The target was a PadR-family transcriptional regulator from Exiguobacterium, possibly a single domain of the full protein. The site, bound in the models by a 67-residue minibinder with two helices, comprised a largely helical surface and neighbouring loops. All structures and binding effects described here were computed, and none were measured.

Target sequence: MPRNDTIELGELTDSMFYILLALTEPRHGYLIMQFVEELTAGRMQIGPASMYTIIKKLVAAGLIHPLDGDGKKKSYLITDAGRDLLRDDVKRRQAIVEDARFILEGEGHV

Starting binder sequence: DSEEEAIRILRQAEELNRRRRILSRRLRRMEARGEENSPEYKRLRRQREEIKDQFDELFDELMEIAQ

Computed backbone of the complex, before any changes:
Amino acid sequence: MPRNDTIELGELTDSMFYILLALTEPRHGYLIMQFVEELTAGRMQIGPASMYTIIKKLVAAGLIHPLDGDGKKKSYLITDAGRDLLRDDVKRRQAIVEDARFILEGEGHV
Amino acid sequence: DSEEEAIRILRQAEELNRRRRILSRRLRRMEARGEENSPEYKRLRRQREEIKDQFDELFDELMEIAQ
Repeated sequence: MPRNDTIELGELTDSMFYILLALTEPRHGYLIMQFVEELTAGRMQIGPASMYTIIKKLVAAGLIHPLDGDGKKKSYLITDAGRDLLRDDVKRRQAIVEDARFILEGEGHV
Repeated sequence: DSEEEAIRILRQAEELNRRRRILSRRLRRMEARGEENSPEYKRLRRQREEIKDQFDELFDELMEIAQ
């Protein structure tokens, strides 16, 4: 069964979410992986294949852009559209958590 | 072709990342034992920096193929 592309629906996968967070400042490939691993205390470890695929998608969607190389390392940075989508996805995730808490807390109450 | 080349580069990058994770675990254990000034710690730190540089070169090449 084919899956819908979550970017086309305005949603971010967890890996895309954390890569966008990493790219709120300019970072090149290794530093992106390092940032996400450190931020999440090891809960999220993005491998090279996933990072390659995700960066391609994020560039194509206009959510990040490559910076001009002034050396050997290509860095990326989030766009205004990327920041807006990131903020909207935070709100979406907050609503999901509140819905779950409403149900789970109701199950745990008298 | 370019797809085969990307796969080859990705395999190399995955191996570098695996080696980096192993070195990072060893370095963390040595830090927990207070061994940051030992010659072995400094050697492993240098090895990890070399892996980082090699990874960034491979990843840049990979992203150029994607262009």

On the target, Y30, M33, P48, A49, M51, Y52 and I55 formed a mostly nonpolar patch, bordered by polar residues and the loop lysines K72, K73 and K74. Mutations always refer to the binder. Each step was compared with the current lead, initially the starting binder, and its mutations were carried forward only where stated.

Step 1 combined E14K, F59L and D60N. Binder E14 had contacted target P48 and A49, F59 had rested on target G29, M51, Y52 and I55, and D60 had engaged target K73 and K74. The combination was expected to reduce affinity greatly. No reliable binding arrangement emerged, so the cause could not be traced to particular contacts.

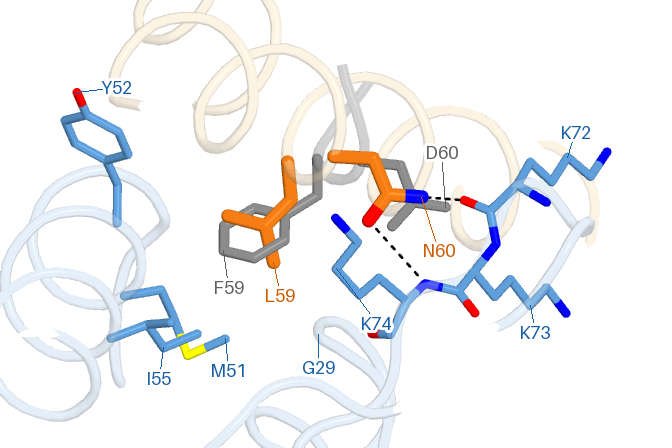
F59L and D60N near target M51, Y52, K73 and K74, with old side chains gray, new ones orange and target residues blue. Only one of the repeated predictions is pictured each time, with dashes for its possible hydrogen bonds; some don't hold up in repeat predictions, and the text doesn't count them.

Step 2 introduced K52L, F55L, F59A and Q67A. Binder K52 had lain against target Y30 and Q67 had grazed target K74, while the two phenylalanines covered much of the nonpolar patch. This variant underperformed badly in silico. Binder L52, L55 and A59 each touched only target Y30, and A67 had no stable partner. Removing both rings probably left the patch poorly covered.

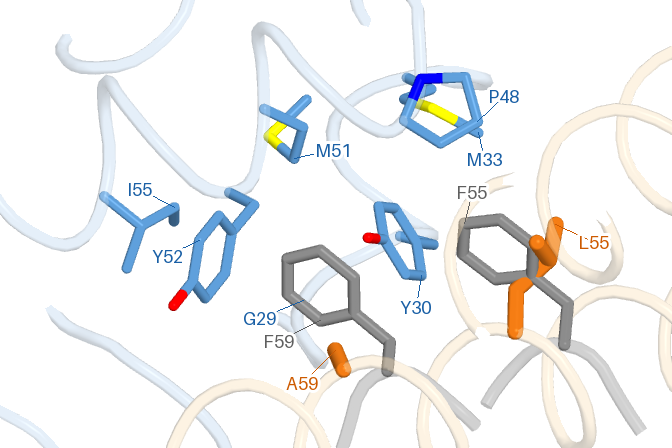
F55L and F59A beside target Y30, M33, M51 and Y52.

In step 3, E14F, R21Y and D60Y replaced residues that had hydrogen-bonded to target A49, Q45 and K74, respectively. Affinity was expected to fall. Binder Y60 lay along target G71 to K74, but F14 and Y21 barely reached the surface. All three hydrogen bonds disappeared, perhaps without enough new packing to compensate.

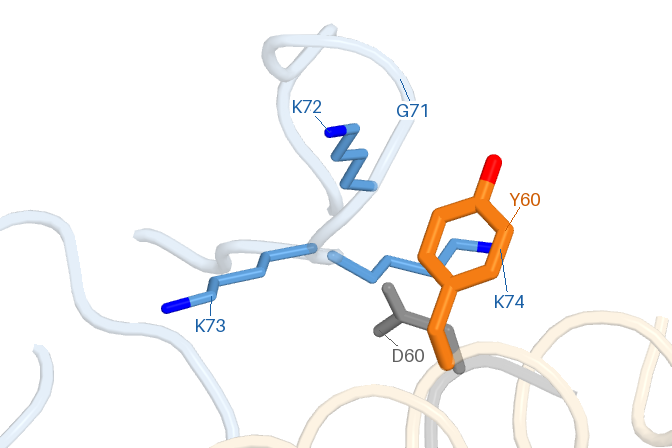
D60Y beside target G71, K72, K73 and K74.

Step 4 joined E14F and R21N, at the same partners of target A49 and Q45, with A66S, where alanine had touched target Y52 and K56. It underperformed the current lead in silico. Binder F14 rested on target P48, S66 kept the alanine's contacts, and N21 had no lasting partner. The lost hydrogen bonds were again a possible cause.

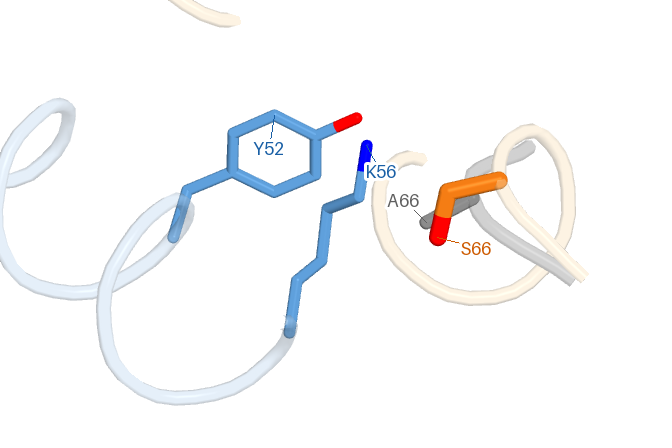
A66S beside target Y52 and K56.

Step 5 made N17H, K52A and D60T, at positions that had contacted target P48, Y30 and the K73–K74 pair, respectively. The set was expected to enhance affinity and became the current lead. Binder H17 reached target M33 as well as P48, A52 still touched target Y30, and T60 preserved the hydrogen bond to the target K74 backbone. Binder R20 also exchanged its salt bridge with target E37 for a hydrogen bond to Q34. Broader packing by histidine may have helped, although no mutation was isolated.

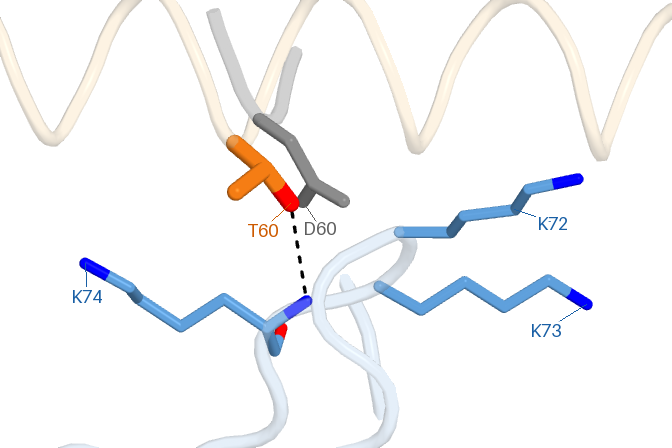
D60T beside target K72, K73 and K74.

Step 6 tested R20A alone, removing an arginine that had leaned on target Y30 and hydrogen-bonded to target Y30 and Q34. The variant outperformed in silico and was carried forward. Alanine retained only the packing on target Y30. The hydrogen bonds may not have repaid the cost of immobilising and partly desolvating a long, charged side chain.

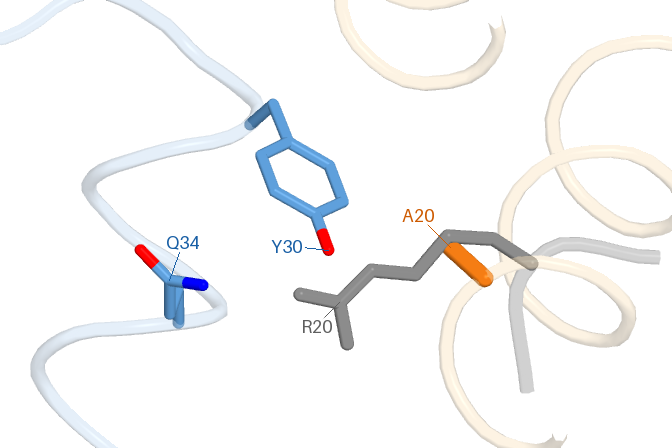
R20A beside target Y30 and Q34.

Step 7 comprised L10M, A13L, E14N and E57I. The three original residues on the first helix had touched target P48, with L10 also on A49, and binder E57 had touched target K72. Enhanced affinity was expected, and this design became the current lead. Binder M10 additionally reached target Y52, L13 stayed on target P48, N14 made only faint contact, and I57 spanned target K72 and K73. Wider nonpolar contact, including with the lysines' hydrocarbon stems, plausibly explained the joint gain.

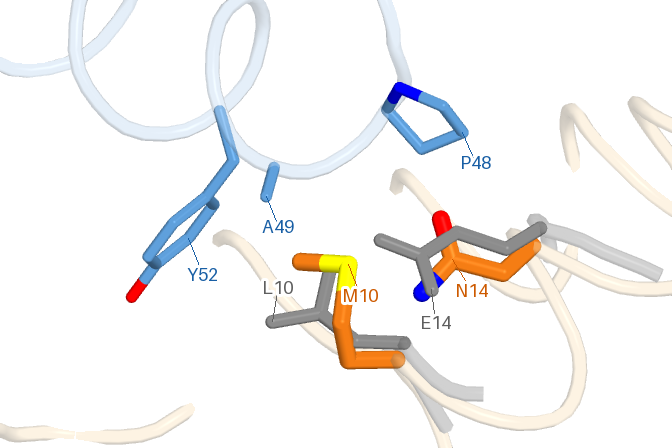
L10M and E14N beside target P48, A49 and Y52.

In step 8, F55Y added a hydroxyl to the ring that had contacted target Y30, M33, P48 and M51. This single mutation was expected to reduce affinity. Tyrosine touched target G29, Y30 and M33 but lost P48 and M51, suggesting that its polar tip fitted poorly in this nonpolar pocket.

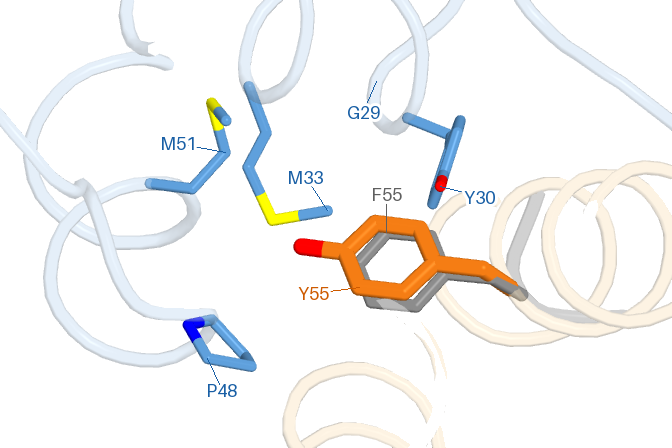
F55Y among target G29, Y30, M33, P48 and M51.

Step 9 brought M10K, D56N, M63H and Q67H. Binder M10 had covered target P48, A49 and Y52, and M63 target Y52, I55 and K56. Binder D56 had touched target H28, Y30 and K73 and hydrogen-bonded to the target backbone at G29 and Y30, while Q67 was free. In silico, the variant underperformed by a wide margin. Binder K10 and H63 kept only target Y52, N56 retained the backbone bonds but lost packing on target Y30, and H67 remained free. Thinner nonpolar packing and the missing negative charge near target K73 may both have contributed.

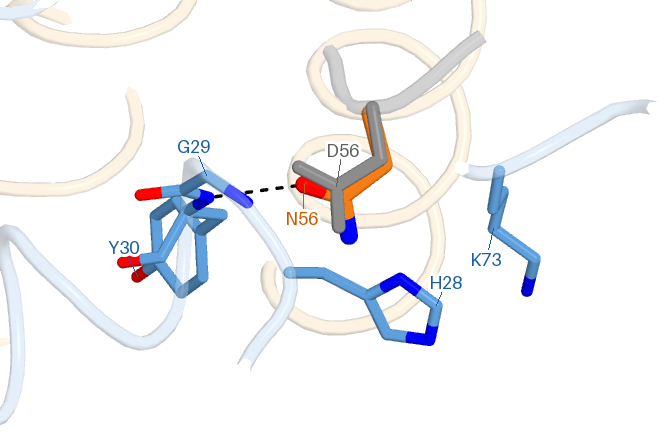
D56N beside target H28, G29, Y30 and K73.

Step 10 applied A20R, A52V, I57L and L62W. Both alanines had rested on target Y30, I57 on target K72 and K73, and L62 on target Y52. A large reduction in affinity was expected. Binder R20 again hydrogen-bonded to target Q34, V52 stayed on target Y30, and L57 lost target K73. Binder W62 spread over target P48, A49 and Y52, while M10 lost two of those partners. Tryptophan may have displaced the methionine, compounding the reversal of step 6.

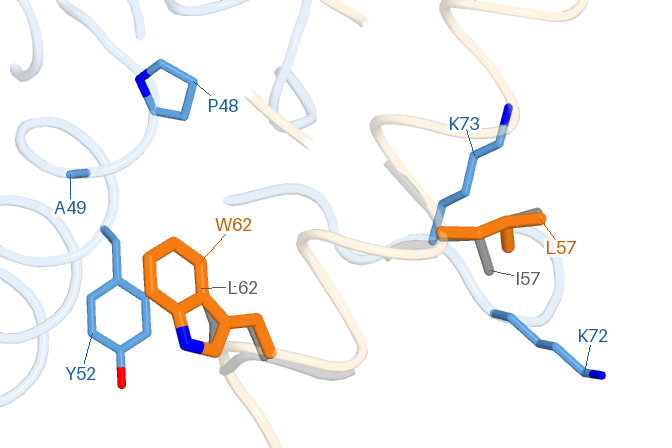
L62W and I57L near target P48, Y52, K72 and K73.

Step 11 combined S24N, R43A and A66S. Binder S24 had skimmed target Y30, and the other two had no persistent contacts in the current lead. Expected affinity was essentially unchanged. Binder N24 and S66 hydrogen-bonded to target Y30 and Y52, respectively, and A43 stayed free. Such peripheral bonds may merely have replaced bonds to water.

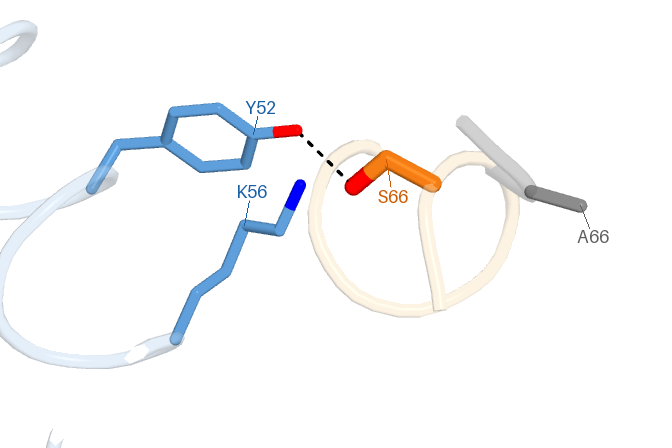
A66S near target Y52 and K56.

Step 12 introduced R48Q, A52L, F55L and D56L. Binder R48 had brushed target Y30 and Q34, A52 had touched target Y30, F55 had filled its pocket, and D56 had bonded to the target backbone. The design underperformed in silico. Binder Q48 lost contact, and L52 and L56 reached target L31, but L55 kept only target Y30. The emptier pocket and the lost bonds to target G29 and Y30 probably outweighed the additions.

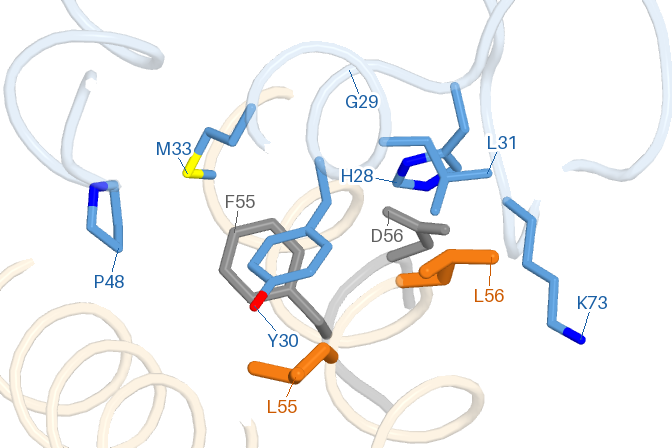
D56L and F55L near target H28, Y30, L31 and M33.

Step 13 made N14Y, R48V and E64D, at positions lightly touching target P48, Y30 and K74, respectively, together with F55Y in the pocket. Reduced affinity was expected. Binder Y14 rested on target P48 and hydrogen-bonded to the target A49 backbone, while V48 and D64 remained marginal. Binder Y55 again lost target P48 and M51, which could have accounted for the decline, as in step 8.

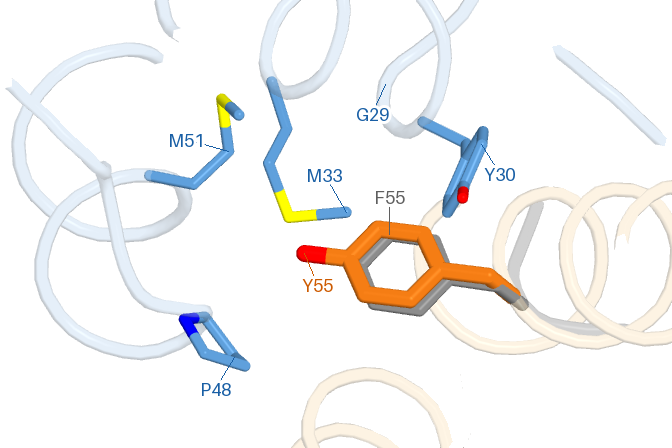
F55Y beside target Y30, M33, P48 and M51.

In step 14, R21E reversed the charge of a residue that had formed a salt bridge with target E37 and a hydrogen bond with target Q45. The variant matched the current lead in silico. Glutamate lost both interactions and sat near the like-charged target E37, so this edge of the interface apparently contributed little.

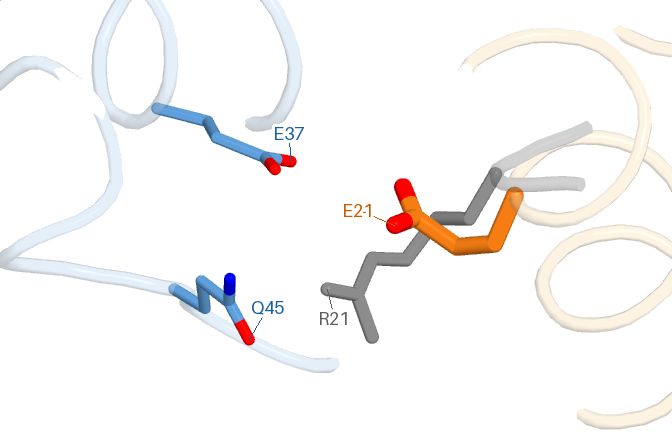
R21E near target E37 and Q45.

Step 15 isolated A66S, at an alanine with no stable contact. No appreciable change in affinity was expected. Serine touched and hydrogen-bonded to target Y52, to little effect. This suggested that the other mutations had driven the decline in step 4, albeit in a different background.

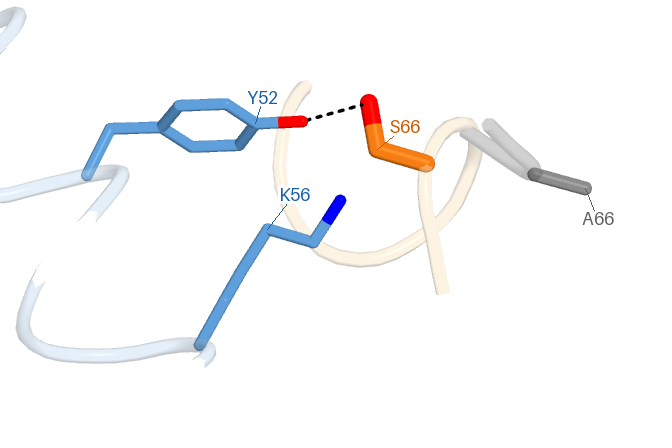
A66S alongside target Y52 and K56.

Step 16 combined F55W, D56T and F59H, altering the pocket ring, the partner of the target G29 and Y30 backbone, and the ring on target M51 and Y52. Affinity was expected to drop sharply. Binder W55 kept the pocket contacts and added target G29. However, T56 lost the bond to target G29 while gaining one to H28, and H59 barely met the surface. Weaker anchoring at these two positions was a plausible cause, though crowding by tryptophan could not be excluded.

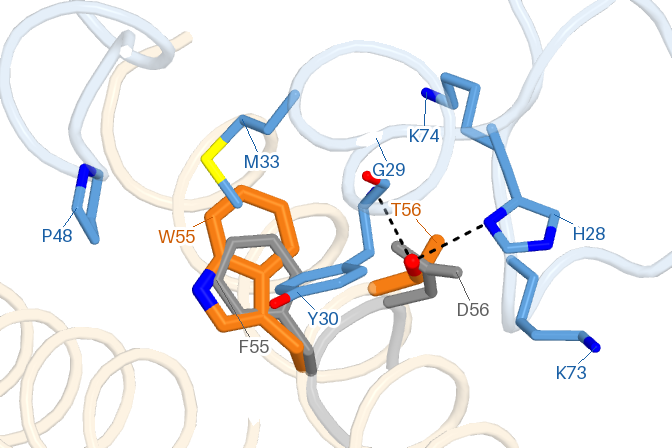
D56T and F55W near target H28, G29, Y30 and M33.

Step 17 tested A52M, lengthening a side chain that had rested on target Y30. It performed on a par with the current lead in silico. Methionine touched the same tyrosine, which binder H17 now also reached, suggesting that there was room here but little to gain.

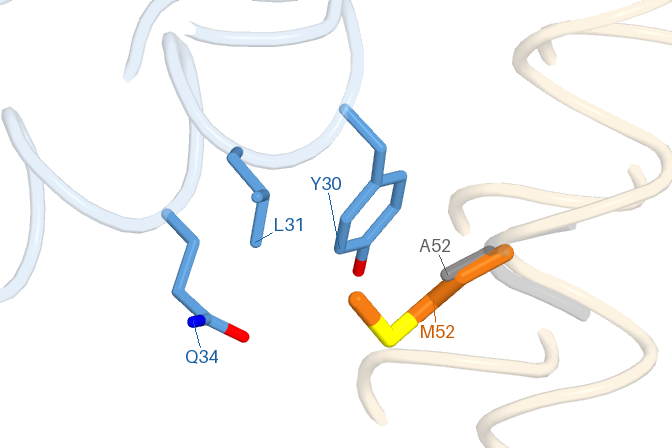
A52M near target Y30, L31 and Q34.

Step 18 comprised D1S, A6M and M63I. The first two positions had lacked steady partners, whereas binder M63 had contacted target Y52, I55 and K56. Expected affinity stayed about the same. Binder S1 remained free, M6 gained target Y52, and I63 kept only that tyrosine, so gains and losses may have cancelled.

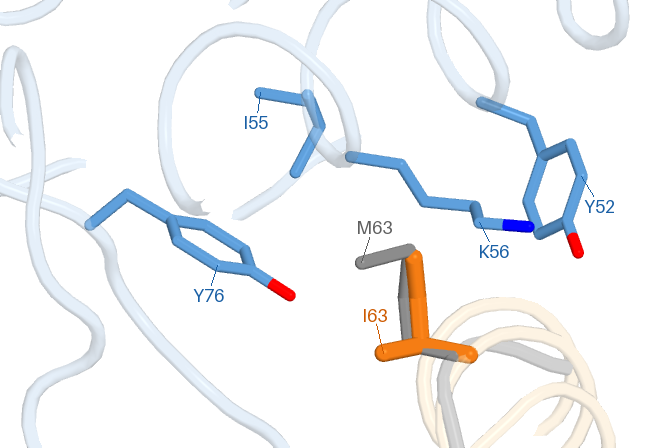
M63I near target Y52, I55, K56 and Y76.

The best design overall came from step 7 and carried L10M, A13L, E14N, N17H, R20A, K52A, E57I and D60T. It far outperformed the starting binder in silico, and its interface was predicted with confidence.

Final binder sequence: DSEEEAIRIMRQLNELHRRARILSRRLRRMEARGEENSPEYKRLRRQREEIADQFDILFTELMEIAQ

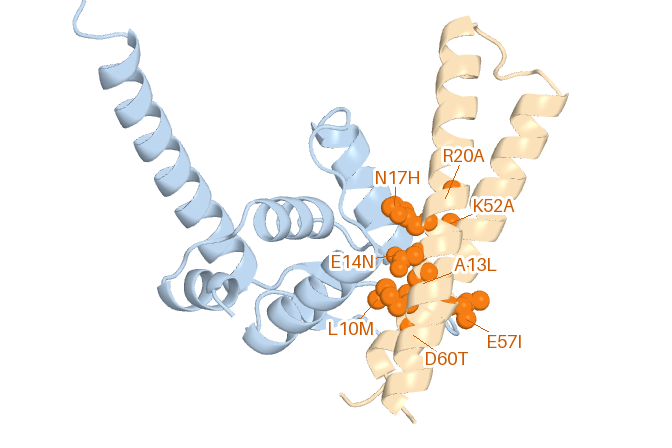
The final complex, with the target pale blue, the binder pale orange and side chains differing from the start shown as orange spheres.

Overall, the predictions favored binder F55 between target Y30, M33, P48 and M51, F59 on target M51 and Y52, and D56 bonded to the target G29 and Y30 backbone. Every variant altering one of these underperformed, although only F55Y was tested alone. Around this core, the favored design placed M10, L13, H17, L62 and M63 on the nonpolar patch, and a small alanine at position 20 against target Y30. Along the target's lysine loop, binder D53 supplied a salt bridge, I57 nonpolar packing and T60 a backbone hydrogen bond. The predictions argued against tyrosine at binder position 55 and arginine at 20 and, less directly, against tryptophan at 62 or polar replacements at 10 and 63. Extra hydrogen bonds at the rim brought no predicted benefit.